# Fitting a nanobody to a mixed hydrophobic and acidic surface

How can a binder cover an oily patch that has charges all around it? Burying hydrophobic side chains is generally favorable, but stripping water from a charged group is costly unless a partner replaces it. This was the problem posed by a phosphopantetheine-binding protein from Streptomyces lincolnensis, whose largely helical site placed methionine, isoleucine, leucine and phenylalanine among mostly acidic neighbors.

Target sequence: MDREFVEVVSSHLPFLNGRTLTASSSLRELGLDSMRSIDLLFALEDTFGASLPDEDLNDATFATAGSLWQALNAARTAAGAAGTAETAGSGT

Starting nanobody: QVQLVESGGGLVRTGGSLRLSCAASGSGVLILLTKWYRQAPGLQREWIATIGIFEETNYASSVEGRFTGSRENEETVYLYLNNLEPEDTAVYYCEVITRRSGRTYWGQGTQVTVSS

Predicted complex (target, then binder):
Amino acid sequence: MDREFVEVVSSHLPFLNGRTLTASSSLRELGLDSMRSIDLLFALEDTFGASLPDEDLNDATFATAGSLWQALNAARTAAGAAGTAETAGSGT
Amino acid sequence: QVQLVESGGGLVRTGGSLRLSCAASGSGVLILLTKWYRQAPGLQREWIATIGIFEETNYASSVEGRFTGSRENEETVYLYLNNLEPEDTAVYYCEVITRRSGRTYWGQGTQVTVSS
Repeated sequence: MDREFVEVVSSHLPFLNGRTLTASSSLRELGLDSMRSIDLLFALEDTFGASLPDEDLNDATFATAGSLWQALNAARTAAGAAGTAETAGSGT
Repeated sequence: QVQLVESGGGLVRTGGSLRLSCAASGSGVLILLTKWYRQAPGLQREWIATIGIFEETNYASSVEGRFTGSRENEETVYLYLNNLEPEDTAVYYCEVITRRSGRTYWGQGTQVTVSS
């Protein structure tokens, strides 16, 4: 998982208590409630310049750090690589 | 533009039930989180329930076990009010956070009146 992703996610987990976040870490058990999940979503999208598809906004995506990273990275990769080329060439 | 419409209020006897609705209109917006509040005459607005896109739902102790929130769809949330008492008489408001802007929006409120 990306270091910046780990930092942002960790800052939203009240029960992490200095532990190392891993891909299998349960976000709900570490204190990520519904409001914090929404705050985290917007923080990650702002940080990485990507937007999760609405179909990924569910409990399964937010279950672990790994599942959230996979969804975010997939959205970032699809937008970032193509978007950089599209932005330079003007994509309407 | 996003507009909220609360509905489903009315006059009901003690022990009765109502279903309140909070609907976002204007465009195909996704509601991420809904908070329900109520304001009785002469009192401050009181939070009573939070319903989101996730399974976790929270209630104030004054309504827990009697009120149940649920998402109907991406644009509409219900609050079921059961076993109503006169002290539940208030204007009920919803406040939402939507996917589009992350901004909060408020409705105009819906009156609930519980007669003894």

All structures and binding effects described here were computed, not observed in experiments. Residues are numbered sequentially along each chain, not by an antibody scheme, and belong to the binder unless assigned to the target. Each candidate added a pair of edits to the reference, meaning the best design up to that point.

## 1. Positions 55 and 102

The first candidate had phenylalanine in place of Glu55 in CDR2 and arginine in place of Gly102 in CDR3. Glu55 had made a backbone hydrogen bond to target Asp59 while holding a like charge beside it, and Gly102 had only grazed target Phe42.

Given these edits, the variant was expected to surpass the starting design in binding, and it became the reference. Phe55 kept the backbone bond and lay against target Arg28, Leu32, Asp33, Asp59 and Phe62. Arg102 rested on target Phe42 and formed salt bridges with target Glu45 and Asp46. Both relief of repulsion and new charge pairing may have contributed.

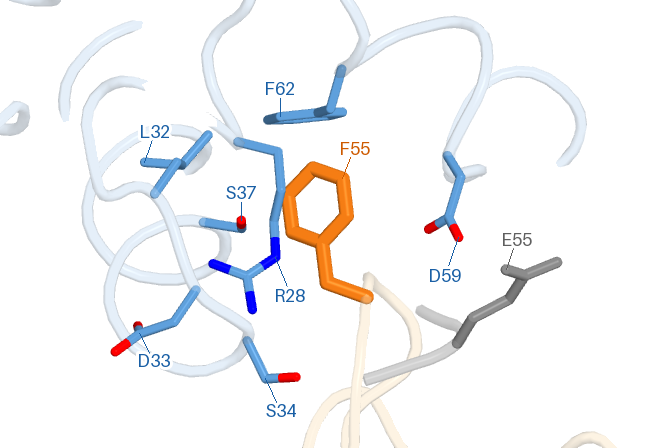
Phenylalanine in place of Glu55 near target Arg28, Asp59 and Phe62, with the old side chain gray, the new one orange and target residues blue. The close-ups each come from a single predicted structure, whose polar contacts are dashed; a bond that most other predictions lack is treated as absent in the text.

## 2. Positions 53 and 54

In CDR2, phenylalanine was tried in place of Ile53, and arginine in place of Phe54. Both old residues had touched target Leu57, and Phe54 had also reached target Ser37, Ile38, Asn58 and Phe62.

The predicted outcome was a greatly destabilized complex, so the reference stood. Phe53 spread over more of the target, and Arg54 hydrogen-bonded to target Ser37 and the backbone of target Phe62. However, Arg54 sat near the like charge of target Arg28, and Phe55 lost several contacts, suggesting a poorly seated loop.

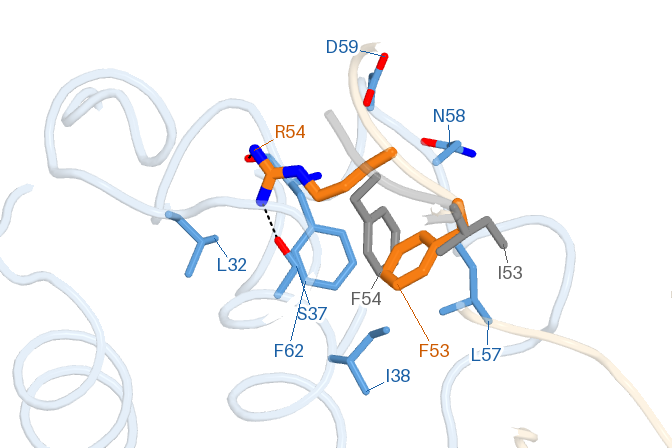
Phenylalanine at 53 and arginine at 54, with target Ser37, Ile38, Leu57 and Phe62.

## 3. Positions 58 and 98

Glutamate went in place of Asn58 in CDR2, and isoleucine in place of Thr98 in CDR3. Neither old residue had touched the target consistently.

The model expected improved binding, and both edits were carried forward. Ile98 made no lasting contact, and Glu58 came near the like charge of target Asp33, so their own contacts did not explain the gain. Neighboring Ile97 now reached target Ile38, which may reflect an indirect effect on CDR3.

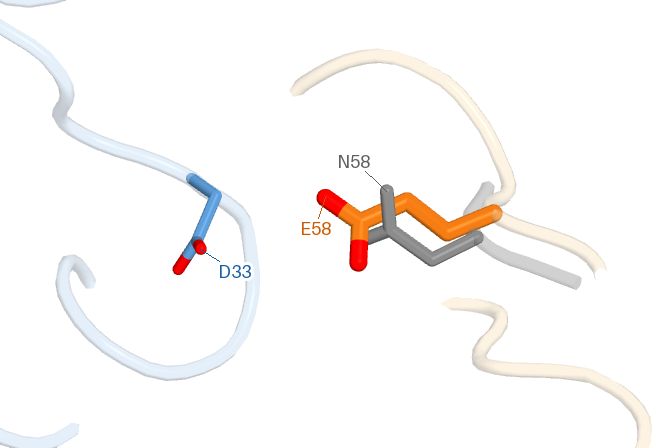
Glutamate in place of Asn58, with target Asp33.

## 4. Positions 33 and 56

This candidate carried tyrosine in place of Leu33 in CDR1 and aspartate in place of Glu56. Leu33 had nestled against target Ser34, Met35 and Ile38, while Glu56 had formed a salt bridge with target Arg28.

The edits probably left the binder holding the target far less tightly, by the model's estimate, and were dropped. Asp56 preserved the bridge, but Tyr33 lost target Ser34, and Ile97 parted from target Met35 and Ile38. The larger ring may have disturbed a closely fitted hydrophobic cluster.

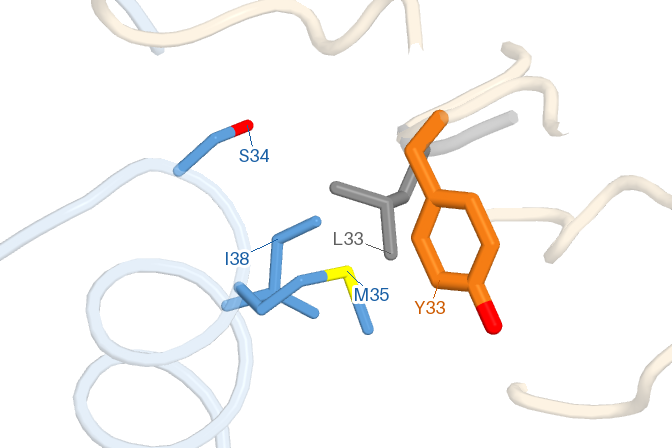
Tyrosine in place of Leu33, with target Ser34, Met35 and Ile38.

## 5. Positions 32 and 99

Methionine was put in place of Leu32 in CDR1, and tyrosine in place of Arg99 in CDR3. Leu32 had covered target Ile38 and Phe42. Arg99 had formed salt bridges with target Glu45 and Asp54, hydrogen-bonded to target Ser51 and the backbone of target Leu52, and leaned on target Leu57.

The computed verdict was severe impairment, and the reference stayed. Met32 kept the leucine's partners, and Tyr99 hydrogen-bonded to target Glu45 and the backbone of target Leu52. A neutral ring could not supply the salt bridges, however, which was a likely cost.

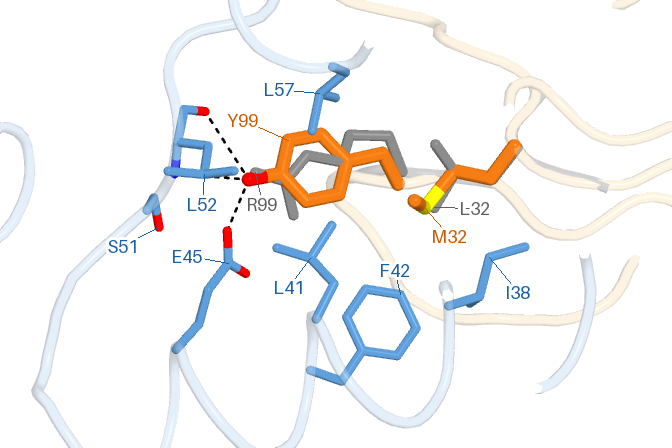
Methionine at 32 and tyrosine at 99, with target Ile38, Phe42, Glu45 and Leu52.

## 6. Positions 33 and 52

Next came glutamine in place of Leu33 and arginine in place of Gly52 in CDR2. The leucine had met target Ser34, Met35 and Ile38, whereas the glycine had merely brushed target Ser34.

The model expected binding to fall, and neither edit was kept. Arg52 gained hydrogen bonds to target Ser34, but Phe54 lost its backbone bond to that serine, and Gln33 scarcely reached target Ile38. The new polar contacts apparently did not repay the loss of hydrophobic cover.

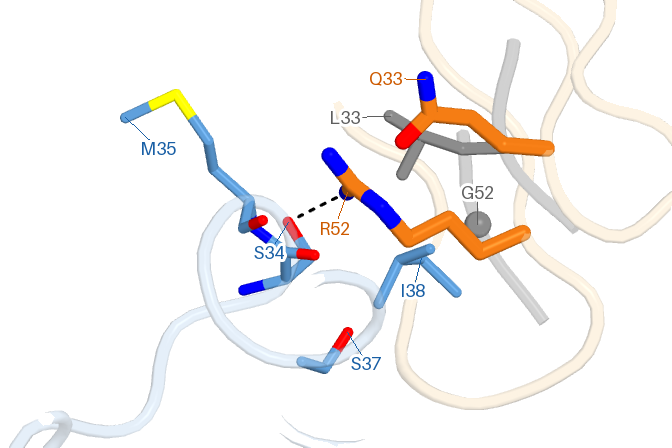
Glutamine at 33 and arginine at 52, with target Ser34, Met35 and Ile38.

## 7. Positions 32 and 97

Asparagine stood in place of Leu32, and phenylalanine in place of Ile97 in CDR3. Both old residues had lain against target Ile38 and Phe42, with Ile97 also touching target Met35.

This variant was expected to fall far short of the reference and was set aside. Asn32 lost target Phe42, and Phe97 lost target Met35. A small polar amide and a flat ring seemed a poor match for a ridge previously covered by branched aliphatic groups.

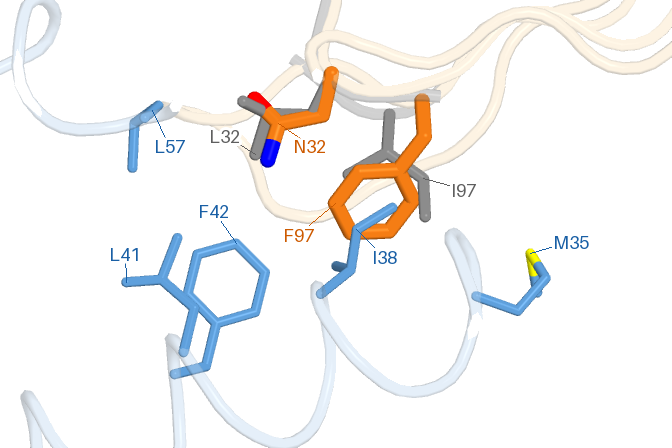
Asparagine at 32 and phenylalanine at 97, with target Met35, Ile38 and Phe42.

## 8. Positions 32 and 58

The edits were proline in place of Leu32 and aspartate in place of Glu58. Leu32 had spanned target Ile38 and Phe42, and Glu58 had sat near target Asp33.

In the prediction, the pair strongly destabilized the complex, leaving the reference unchanged. Asp58 remained beside the same like charge. Pro32 no longer reached target Phe42, and Ile97 lost target Met35 and Ile38. Proline's short reach and constrained backbone may have loosened the cluster.

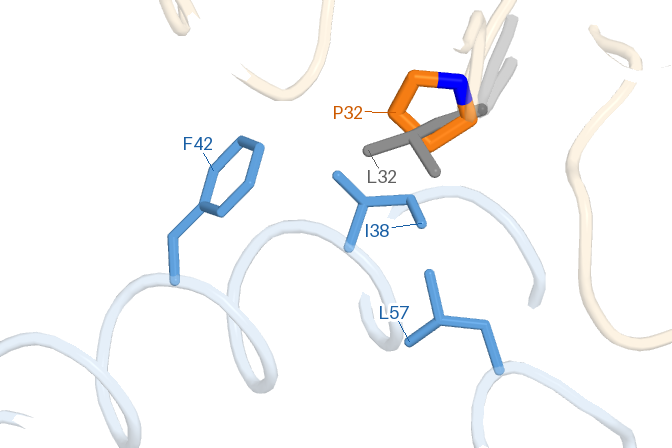
Proline in place of Leu32, with target Ile38, Phe42 and Leu57.

## 9. Positions 99 and 102

Leucine was introduced in place of Arg99, and phenylalanine in place of Arg102. Between them, the arginines had paired with target Glu45, Asp46 and Asp54.

The model expected greatly diminished binding, and the arginines were retained. Leu99 held only target Leu57, while Phe102 found no stable contact. Hydrophobic groups offer carboxylates neither opposite charge nor hydrogen bonds, which probably explained the loss.

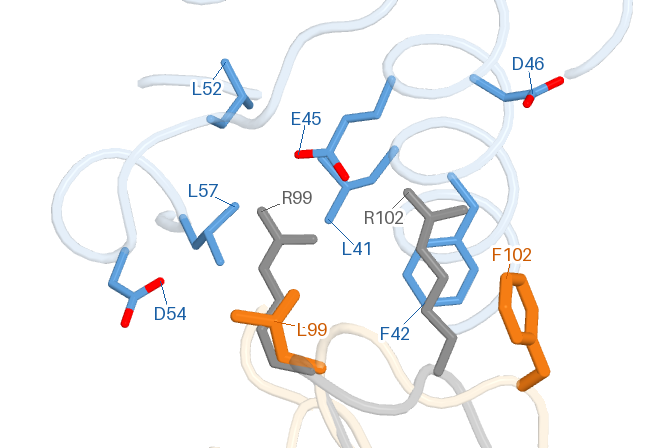
Leucine at 99 and phenylalanine at 102, with target Phe42, Glu45, Asp46 and Asp54.

## 10. Positions 54 and 58

This candidate had glutamate in place of Phe54 and tyrosine in place of Glu58. Phe54 had made a backbone bond to target Ser34 and touched target Ser37, Ile38, Leu57, Asn58 and Phe62. Glu58 had neighbored target Asp33.

The binder was predicted to grip much less tightly, so the edits were discarded. Glu54 only skimmed target Asn58 and Asp59, Tyr58 had no lasting partner, and Phe55 lost much of its seat. A carboxylate probably suited neither the hydrophobic surface nor the nearby aspartate.

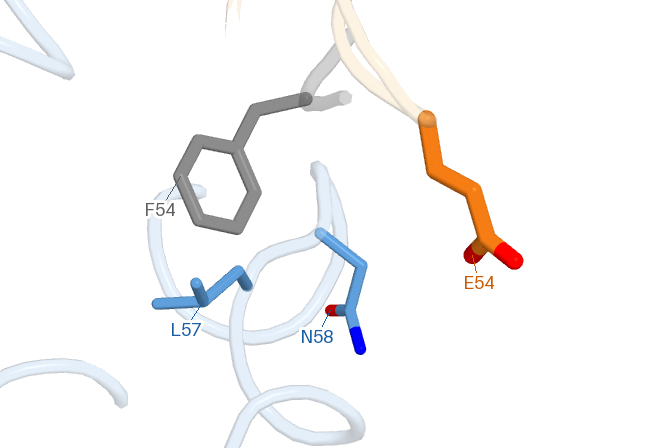
Glutamate in place of Phe54 near target Leu57 and Asn58, with the old binder overlaid on the new pose.

## 11. Positions 54 and 57

Isoleucine went in place of Phe54, and proline in place of Thr57 in CDR2. The ring had occupied the patch around target Leu57 and Phe62, while the threonine had made no regular contact.

The predicted verdict was improvement, and this candidate became the reference. Ile54 kept the backbone bond and all the ring's partners except target Ile38. Pro57 stayed off the target, but Glu58 gained a salt bridge with target Arg28, Phe55 reached target Ser37, and Lys35 met target Met35. A compact hydrophobe, a stiffer loop or both may have helped CDR2 settle.

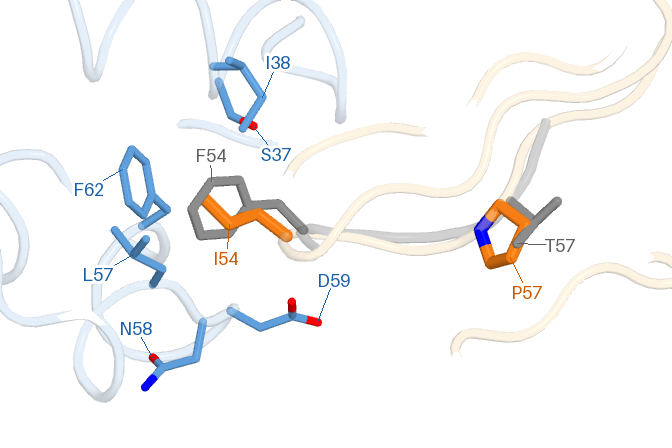
Isoleucine at 54 and proline at 57, with target Ser37, Leu57, Asn58 and Phe62.

## 12. Positions 33 and 55

Proline was tried in place of Leu33, and aspartate in place of Phe55. Leu33 had covered target Ser34, Met35 and Ile38. Phe55 had lain among target Arg28, Leu32, Asp33, Ser37 and Phe62, its backbone bonded to target Asp59.

The model expected binding to fall sharply, and the reference held. Asp55 formed a salt bridge with target Arg28 but lost the backbone bond, and Pro33 retained only target Ile38. Ile53 and Ile54 both left target Leu57, suggesting that the bridge came with a wider loss of fit.

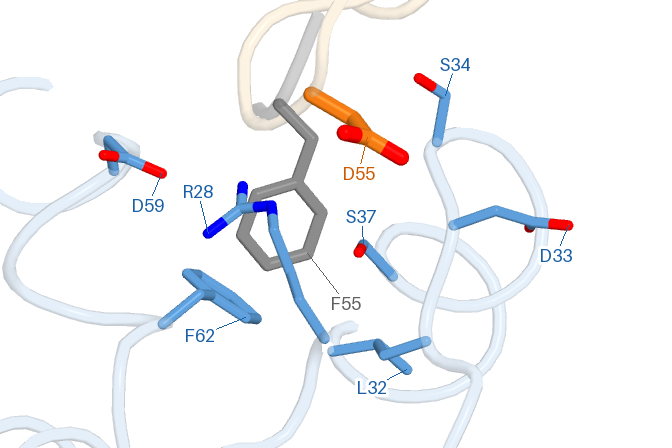
Aspartate in place of Phe55, with target Arg28, Asp33, Ser34 and Asp59.

## 13. Positions 52 and 55

The edits were leucine in place of Gly52 and lysine in place of Phe55. Gly52 had just grazed target Ser34, and Phe55 had bridged the surface between target Arg28 and Phe62.

The variant was expected to bind far worse than the reference and was not kept. Leu52 pressed against target Ser34 and Ile38, but Lys55 made only glancing contacts. Ile54 lost its backbone bond, and Glu56 lost its salt bridge. As with arginine earlier, bulk at 52 may have displaced the backbone from target Ser34.

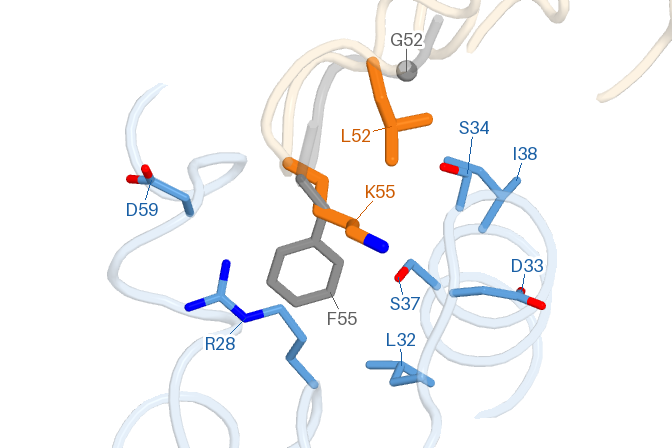
Leucine at 52 and lysine at 55, with target Arg28, Ser34, Ile38 and Asp59.

## 14. Positions 55 and 97

Proline stood in place of Phe55, and valine in place of Ile97. Phe55 had combined broad ring contacts with its backbone bond to target Asp59, while Ile97 had touched target Ile38 and Phe42.

The modelled complex was heavily destabilized, and both edits were dropped. Pro55 touched only target Asp59 and made no hydrogen bond to it, plausibly because proline lacks an amide hydrogen. The shorter Val97 lost target Ile38, and Glu58 lost its bridge to target Arg28.

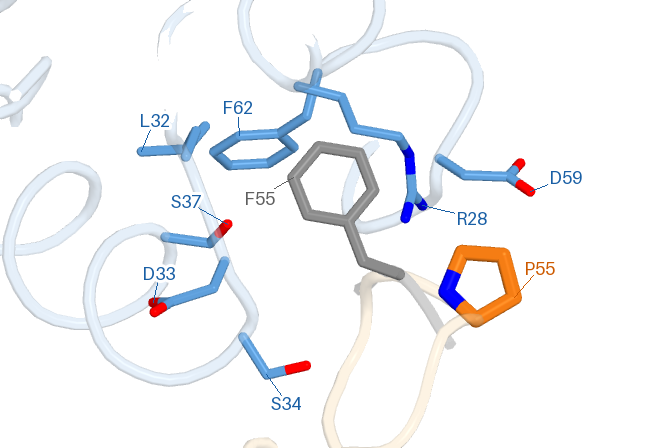
Proline in place of Phe55, with target Arg28, Asp59 and Phe62.

## 15. Positions 55 and 56

Glycine was put in place of Phe55, and proline in place of Glu56. Both old residues had engaged target Arg28, the former through its ring and the latter through a salt bridge.

The model expected essentially unaltered binding, so the reference remained. The ring contacts and both salt bridges to target Arg28 disappeared. Yet Gly55 kept the backbone bond to target Asp59, and Pro56 rested against target Arg28 while making a backbone bond to target Ser34. Backbone placement may therefore have mattered more here than the ring itself.

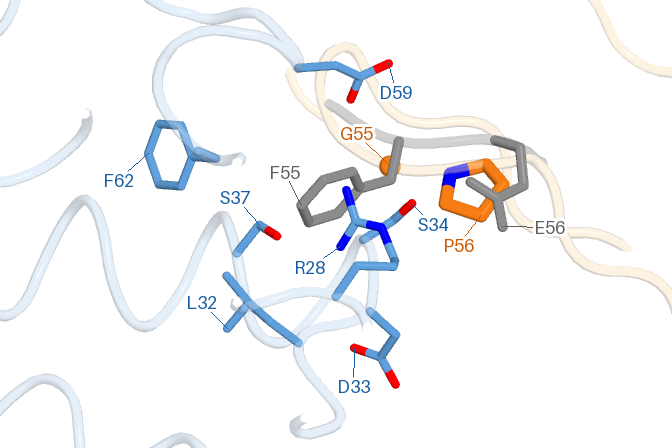
Glycine at 55 and proline at 56, with target Arg28, Ser34 and Asp59.

## 16. Positions 54 and 99

This candidate carried tyrosine in place of Ile54 and methionine in place of Arg99. Ile54 had bonded to target Ser34 and covered target Leu57 and Phe62, while Arg99 had anchored the polar network around target Glu45 and Asp54.

The edits probably weakened predicted binding a great deal, and neither was adopted. Met99 touched target Leu41 and Leu57 but made no polar contacts. Tyr54 lost target Leu57 and its backbone bond, and Phe55 lost its bond to target Asp59. Damage in either loop could have been responsible.

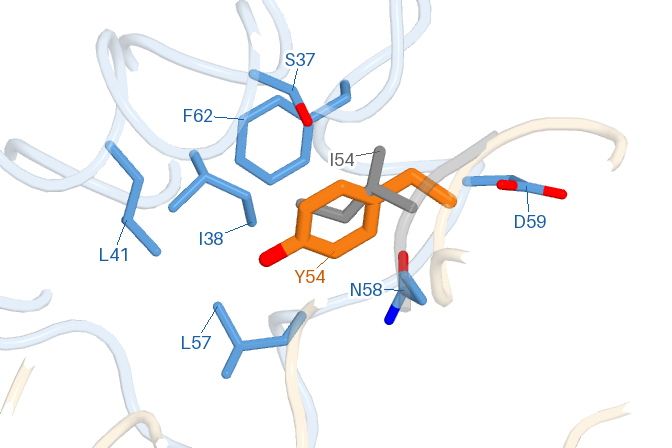
Tyrosine in place of Ile54, with target Ser37, Leu57, Asn58 and Phe62.

## The resulting design

The best design was candidate 11, which carried Ile54, Phe55, Pro57, Glu58, Ile98 and Arg102. It was predicted to bind far better than the starting nanobody, with a confidently modelled interface.

Final sequence: QVQLVESGGGLVRTGGSLRLSCAASGSGVLILLTKWYRQAPGLQREWIATIGIIFEPEYASSVEGRFTGSRENEETVYLYLNNLEPEDTAVYYCEVIIRRSRRTYWGQGTQVTVSS

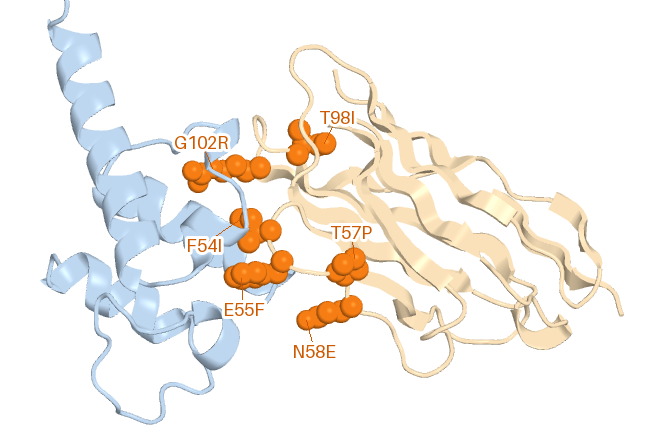
The final complex, with the target pale blue, the binder pale orange and side chains that differ from the start shown as orange spheres.

## What the target wanted

Because edits came in pairs, these preferences are inferences from recurring patterns. The predictions favored branched aliphatic side chains at Leu32, Leu33 and Ile97, covering target Met35, Ile38 and Phe42. Every candidate that changed them, whether to a polar, aromatic, shorter or unbranched residue, fared worse.

At the acidic edge, they favored arginines at 99 and 102, facing target Glu45, Asp46 and Asp54. No candidate with a neutral residue at 99 came close to its reference.

In CDR2, they favored glycine at 52, isoleucine at 53, a hydrophobe such as isoleucine at 54, and backbone bonds from 54 and 55 to target Ser34 and Asp59. Phenylalanine suited 55, although glycine served about equally when followed by proline. Glu56 and Glu58 paired with target Arg28, but those bridges appeared replaceable, and Pro57 and Ile98 could have helped only indirectly. The predictions argued against bulk at 52, charge at 54 or 55, and proline at 32, 33 or 55.